# A nanobody against a DUF433 domain-containing protein

Target, a DUF433 domain-containing protein from Chloroflexota: MIEKATRMSEVTVLSIDTIVSDPKIRSGRPIIAGTTLMVQDVAAHHIYRKYTPEELAAQLQLSLAQVFAALAYYYDHKDEIDAQIEENDRLIREAKEKGFGQRHPPVLR

Starting nanobody, numbered sequentially along the chain: EVQLVESGGGLVQAGGSLRLSCVASGITFSLYYAAWYRQPPGNERDWVATIELDKPTYADSVKGRFTVSRDNAKNTLYLQMNSLEPEDTATYYCWDQGRLIWGQGTLVTVSS

Computed backbone of the complex, before any changes:
């Protein structure tokens, strides 16, 4: 829709370039530009750990614009990011069990 | 290749202090979701402390004596250990949840 230039000549698309993918960082998972902080982790902490956007900005040394961009990207790509969160939780459990047999609670979920 | 390298272990008298470091090498990375574990001789690895964002949590056995912290500029996680007891003798390991990796450990021996 947005990229139909002739029908959209009255509309100037303003972009936010805060969320990026770099294959050298976090296996290309969505991150906040200039950091290694993944959208999935910002979203998981807001949704499941109940951090407010203001708390996340303070704790991660981010602007509110960066936090809200990550949350906006999450809700626009919810199925993808939720799958990444679930995969990460599985990998965490496997890495801890495979190595050590420890009884440490999961950090997320 | 990303690695976690612990250092700062050694022999210390009971009541003494040590500071452990865990440096993430390779790609620049902040240790926002990381933990310290320890494995006493002949025992399983036990959780010691976690830092999640800037929120630390501690095992009951170390509360008030140990402090976990992080220096983002150096990509380093710290464990300040005070009032050490012989029961704190263990190999201490760093866990990086963001990369799903363990360090190789640093030995702490607390003598009477």

The structures and binding effects described here may be plausible, but they are computed rather than measured.

## CDR1 and CDR2 near the target's H45 and L60

Each variant is compared with the template, the best design so far. How do the binder substitutions I27R, F29L and L53R affect recognition of the target?

Result: Predicted recognition suffers greatly. In the template, I27 and F29 make no steady contact, while L53 rests against target Y51, Q59 and L60. Arginine may suit that partly greasy patch poorly, but the variant has no reliable pose in which to check.

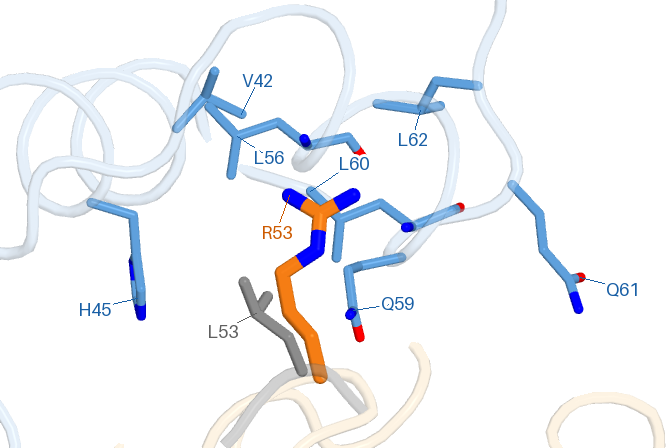
L53R, laid onto the template's pose near target H45, Q59 and L60, with the old side chain gray, the new one orange and target residues blue. Only one of the repeated predictions is pictured each time, with dashes for its possible hydrogen bonds; the discussion ignores those that don't recur across predictions.

Is binding increased, decreased or unchanged by F29Y with Y33F?

Result: Decreased, by prediction. One ring gains a hydroxyl and the other loses one. F29 has no lasting contact and Y33 only grazes target H45, so the old contacts do not explain the loss, and the new pose is uncertain.

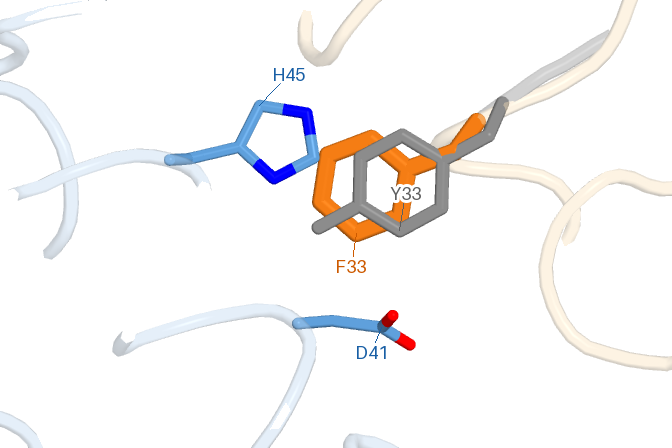
Y33F beside target D41 and H45.

How do I27V, F29N and E52M change binding?

Result: They leave predicted binding about as it is. Binder E52 has a hydrogen bond to target H45 and a salt bridge to R49. Methionine gives up both, lying against target H45 and R109 with a backbone hydrogen bond to Y51. V27 stays out of contact, but the pose shifts: N29 meets target L37, binder Y32 and N72 reach target Q61, and binder R99 reaches target R26. These gains may offset the losses. The template stays.

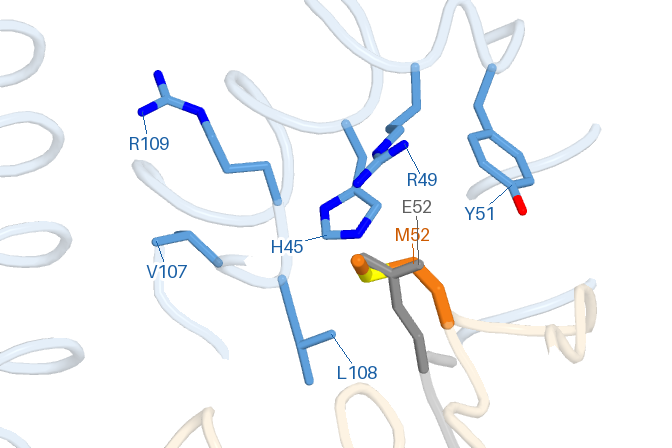
E52M among target H45, R49, Y51 and R109.

What do Y32F and K55R do to affinity?

Result: They raise predicted affinity, and this variant becomes the template. Y32 touches only target L37 and L60, whereas F32, in a shifted pose, also reaches D41, V42 and H45. Shedding the hydroxyl may let the ring settle among these residues. K55 merely brushes target Y51 and Q59, but R55 lies against Y51 and hydrogen-bonds to it and to the backbone of R49, despite that residue's like charge. Binder L31 also meets target L60. Either substitution could drive the gain.

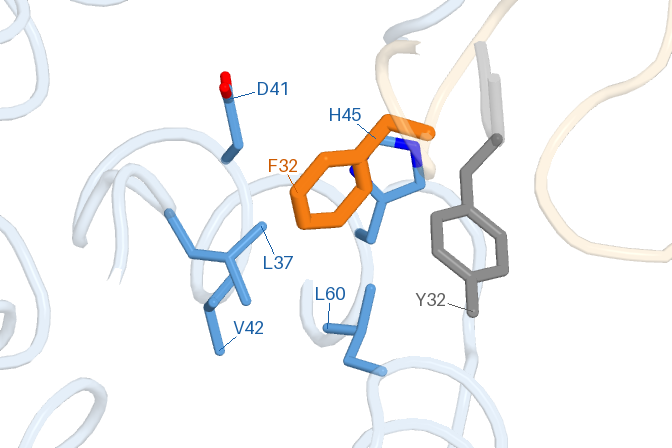
Y32F among target L37, D41, V42, H45 and L60, with the old binder laid onto the new pose.

## CDR2 along the target's R49, Y51 and Q59

What happens to recognition with Y33Q, D54I and R55S?

Result: Recognition is predicted to suffer. I54 still touches target Q59 but lacks the hydrogen bonds of D54. Short S55 loses both of arginine's hydrogen bonds and hardly reaches target Y51. Position 33 skims target K96 before and after, so the lost CDR2 bonds are the likelier cause.

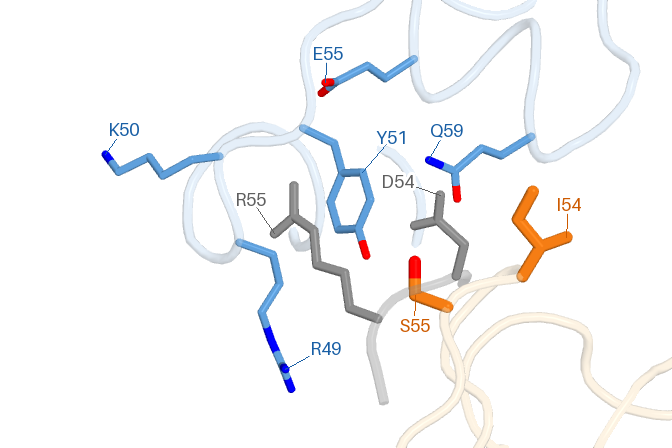
R55S and D54I beside target R49, Y51 and Q59.

How would you classify the effect of E52L, D54S and Q97N on binding?

Result: Predicted binding is decreased. L52 lies against target H45, R49 and Y51 but cannot supply glutamate's salt bridge or side-chain hydrogen bond. S54 keeps the hydrogen bonds to target Q59, and N97 in CDR3 still touches target I92. The pose shifts, breaking hydrogen bonds from binder R55 to target Y51 and from the binder's G98 backbone to target R26. The combined polar losses may explain the decline.

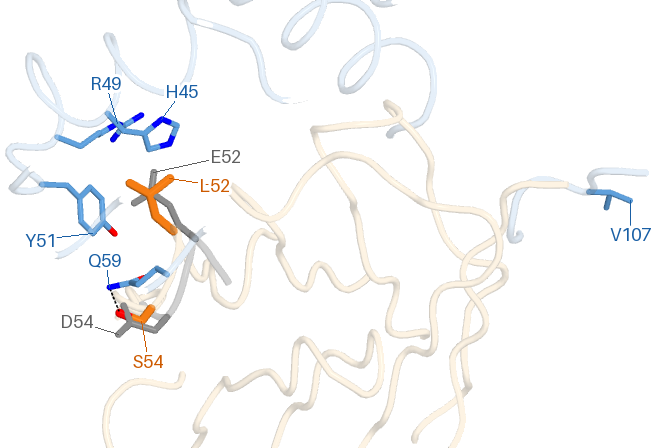
E52L and D54S near target H45, R49, Y51 and Q59.

Briefly, how do L53W and Q97I alter binding?

Result: They severely erode predicted binding, leaving no trustworthy pose. Tryptophan may be too bulky for leucine's place among target Y51, Q59 and L60. However, Q97I also puts a branched, nonpolar residue beside target I92, and the two effects cannot be separated.

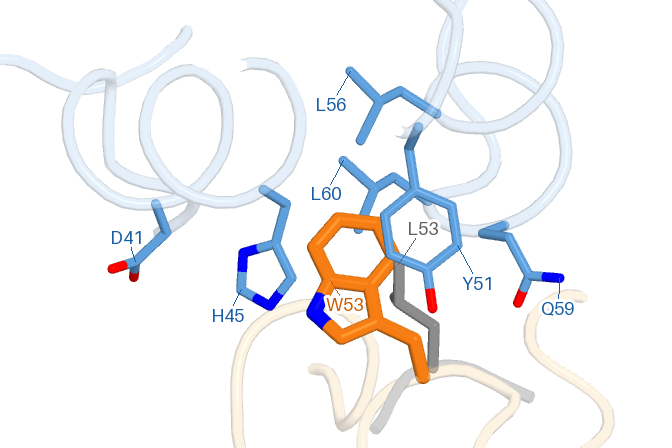
L53W near target Y51, L56, Q59 and L60.

Where does affinity go with L31V, Y33L and E52Y?

Result: Far lower, by prediction. Valine shortens the side chain that touches target L60, and tyrosine replaces the acid paired with target R49 with a large neutral ring. Y33 has little contact to lose. With no dependable pose, these remain possible causes only.

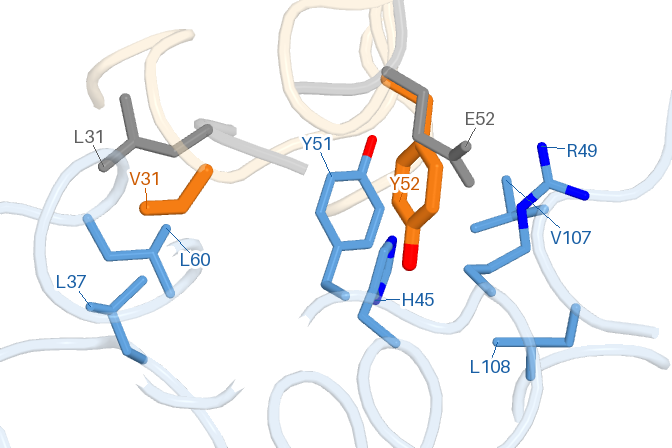
E52Y and L31V, laid onto the template's pose near target H45, R49, Y51 and L60.

## CDR1 and CDR2 around the target's D41 and Q59

How well does the binder recognise the target after L31Y, F32Y and Q97V?

Result: Predicted recognition is far poorer. In the template, L31 and F32 share target L60, and Q97 touches target I92. Two adjacent tyrosines might crowd the CDR1 site, but the modelled placement is too uncertain to show it.

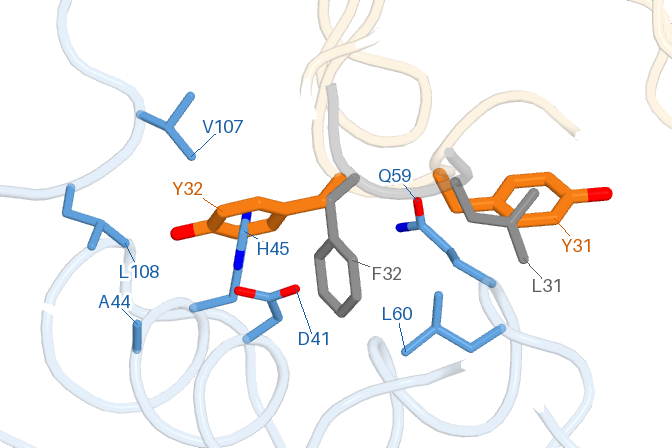
F32Y and L31Y, laid onto the template's pose near target D41, H45 and L60.

Do F32H and E52M increase binding, decrease it or leave it unchanged?

Result: They decrease predicted binding. The smaller, more polar H32 loses phenylalanine's broad contact and only grazes target D41. M52 stays against target H45, R49 and Y51 without the salt bridge. The hydrogen bonds from binder R55 to target Y51 and binder G98 to target R26 disappear, though binder L100 gains target A95. Since an earlier variant tolerates E52M, suspicion leans toward F32H.

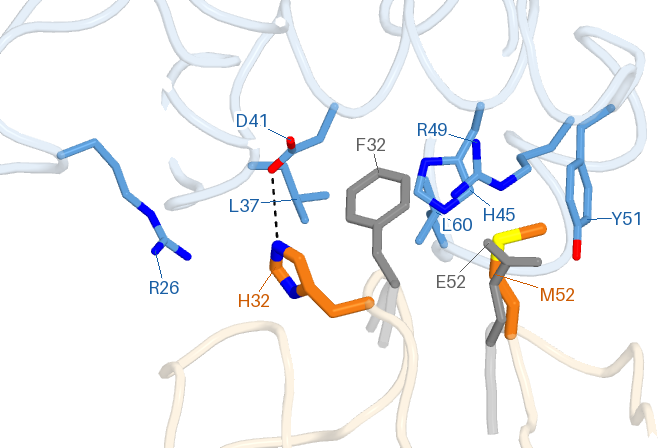
E52M and F32H near target L37, D41, H45, R49 and Y51.

In short, how does D54Y change binding?

Result: It leaves predicted binding roughly as it is, and the template stays. Tyrosine keeps contact with target Q59 but loses aspartate's hydrogen bonds to it. As the pose shifts, binder E52 gains a hydrogen bond to target Y51. The bonds at position 54 therefore seem dispensable, or at least replaceable.

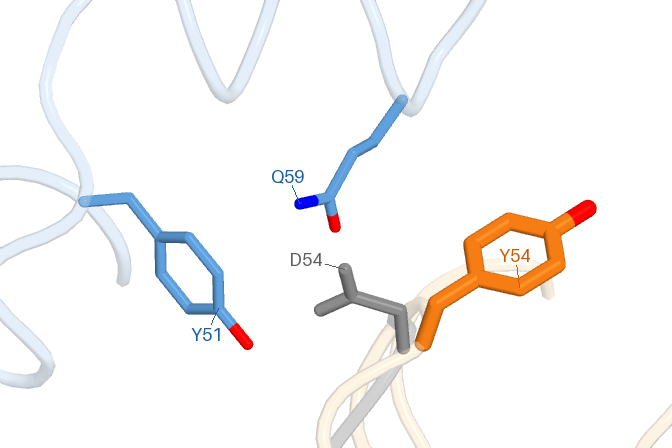
D54Y beside target Y51 and Q59.

## CDR3 and the target helix bearing I92

What do Y33T, G98P and L100R do to affinity?

Result: They lower predicted affinity sharply, and no credible pose emerges. Proline constrains the backbone where G98 hydrogen-bonds to target R26. Arginine brings charge to where binder L100 meets the hydrophobic target residues L91 and I92. Either could be costly, and a role for Y33T cannot be excluded.

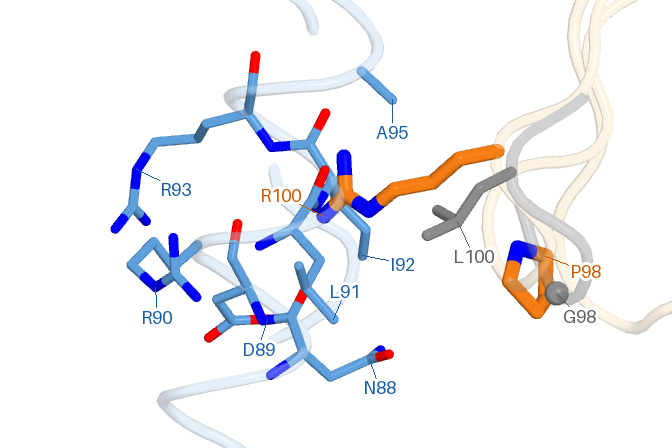
L100R and G98P, laid onto the template's pose near target L91, I92 and A95.

What is the effect of L31P, P56I and Q97E on recognition?

Result: Predicted recognition improves, and all three substitutions enter the template. P31 adds target L37 to the existing L60 contact and may stiffen CDR1. E97 keeps glutamine's contact with target I92 and brings negative charge near target K96. Position 56 makes no steady contact as either residue. The pose shifts, and binder D54 loses hydrogen bonding to target Q59. No single substitution can claim the gain.

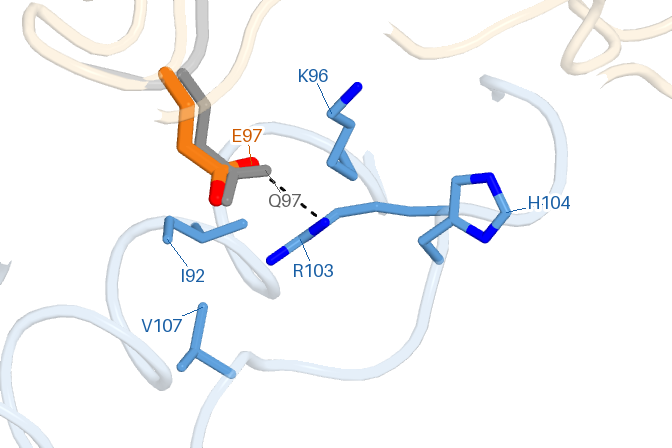
Q97E near target I92, K96 and V107.

Is binding increased, decreased or unchanged by F32L, D54N and E97D?

Result: Greatly decreased, by prediction, with no convincing pose. Leucine removes the flat ring lying among target L37, V42 and L60. Aspartate shortens the side chain beside target I92, and asparagine neutralises D54, which now hydrogen-bonds to target Y51. Modest changes may add up, but their shares are unknown.

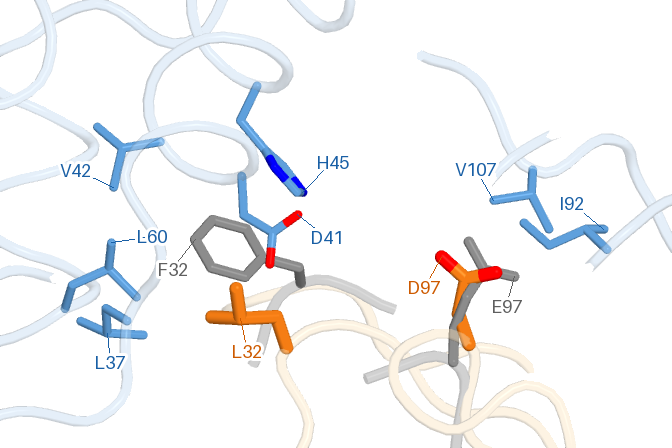
F32L and E97D near target L37, V42, H45, L60 and I92.

## CDR1 and CDR2 around the target's V42 and Y51

How does F32Y alone change binding?

Result: It erodes predicted binding. Tyrosine retains target L37, D41, H45 and L60, but the pose shifts and contact with V42 disappears. The hydroxyl is the only difference, suggesting that this site prefers a nonpolar ring tip. That fits the earlier gain with Y32F and K55R.

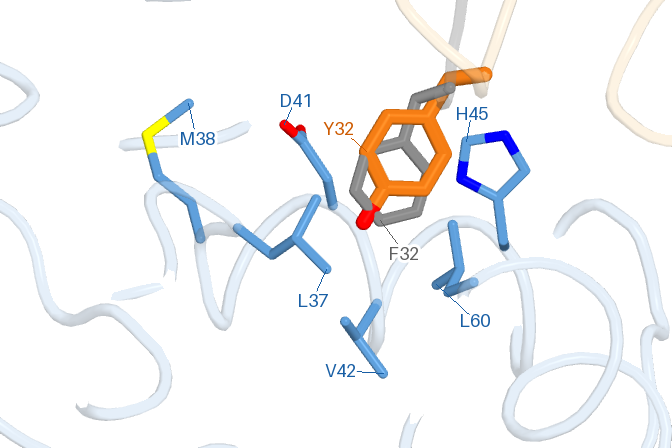
F32Y among target L37, D41, V42, H45 and L60.

What do L53S and R55D do to affinity?

Result: They lower predicted affinity steeply. Serine strips away most of the side chain touching target H45, Y51, Q59 and L60. Aspartate might seem a good partner for target R49, but it lacks arginine's reach and hydrogen-bond donors. Both losses could matter, though the pose is too doubtful to confirm either.

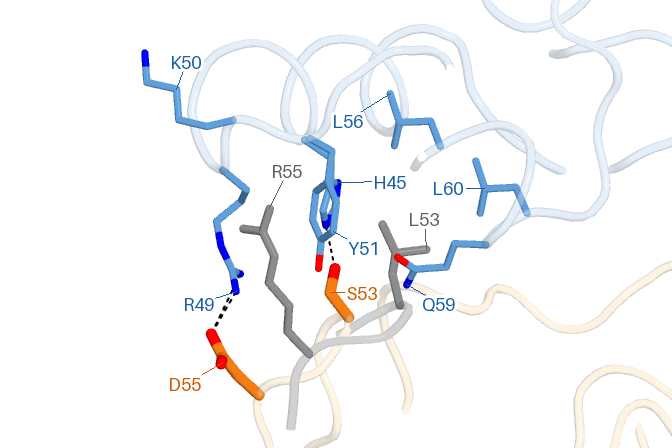
L53S and R55D near target R49, Y51, Q59 and L60.

How does A34V affect recognition of the target?

Result: Predicted recognition improves, and V34 joins the template. Neither alanine nor valine makes steady contact with the target, yet the pose shifts and binder E52 gains a hydrogen bond to target Y51. The larger side chain may act indirectly, by adjusting how the loops are supported.

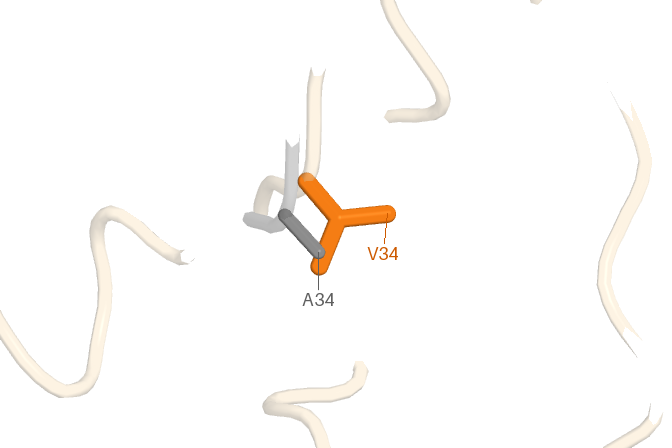
A34V, with no target residue close enough to be drawn.

## The whole interface

The best design carries L31P, Y32F, A34V, K55R, P56I and Q97E. It has a confidently modelled interface and is predicted to bind far better than the starting nanobody.

Final sequence: EVQLVESGGGLVQAGGSLRLSCVASGITFSPFYVAWYRQPPGNERDWVATIELDRITYADSVKGRFTVSRDNAKNTLYLQMNSLEPEDTATYYCWDEGRLIWGQGTLVTVSS

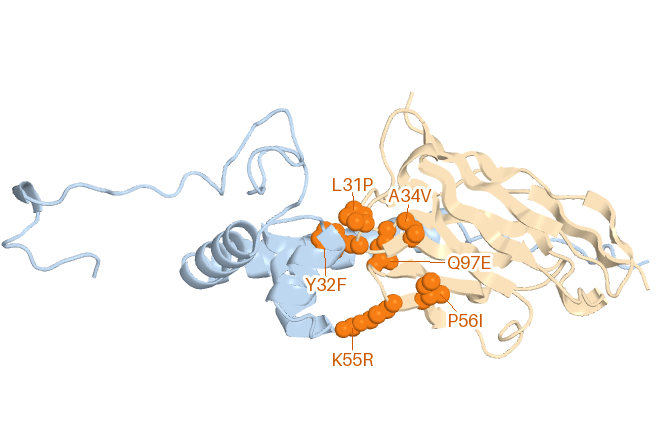
The final complex, with the target pale blue, the binder pale orange and side chains that differ from the start as orange spheres.

In CDR1, the predictions favor phenylalanine at 32, set among target L37, D41, V42, H45 and L60. Valine at 34 helps without steady target contact, and proline at 31 fits against target L37 and L60.

In CDR2, they favor a medium-sized hydrophobic residue at 53 and a long hydrogen-bond donor at 55, here leucine and arginine. Glutamate at 52 pairs with target R49 and hydrogen-bonds to Y51, although one methionine variant holds level. Position 54 tolerates tyrosine.

In CDR3, E97 forms a salt bridge with target K96, W95 lies against target A95 and K96, and L100 covers target L91 and I92. Binder framework residues Y37, Q39, R45, Y93 and W102 surround target F100, but neither they nor W95 are varied.

The clearest thing to avoid is a hydroxyl on the ring at 32. On weaker evidence from combined substitutions, the predictions also disfavor histidine or leucine at 32, charged, tiny or very bulky residues at 53, short side chains at 55, and proline at 98 together with arginine at 100.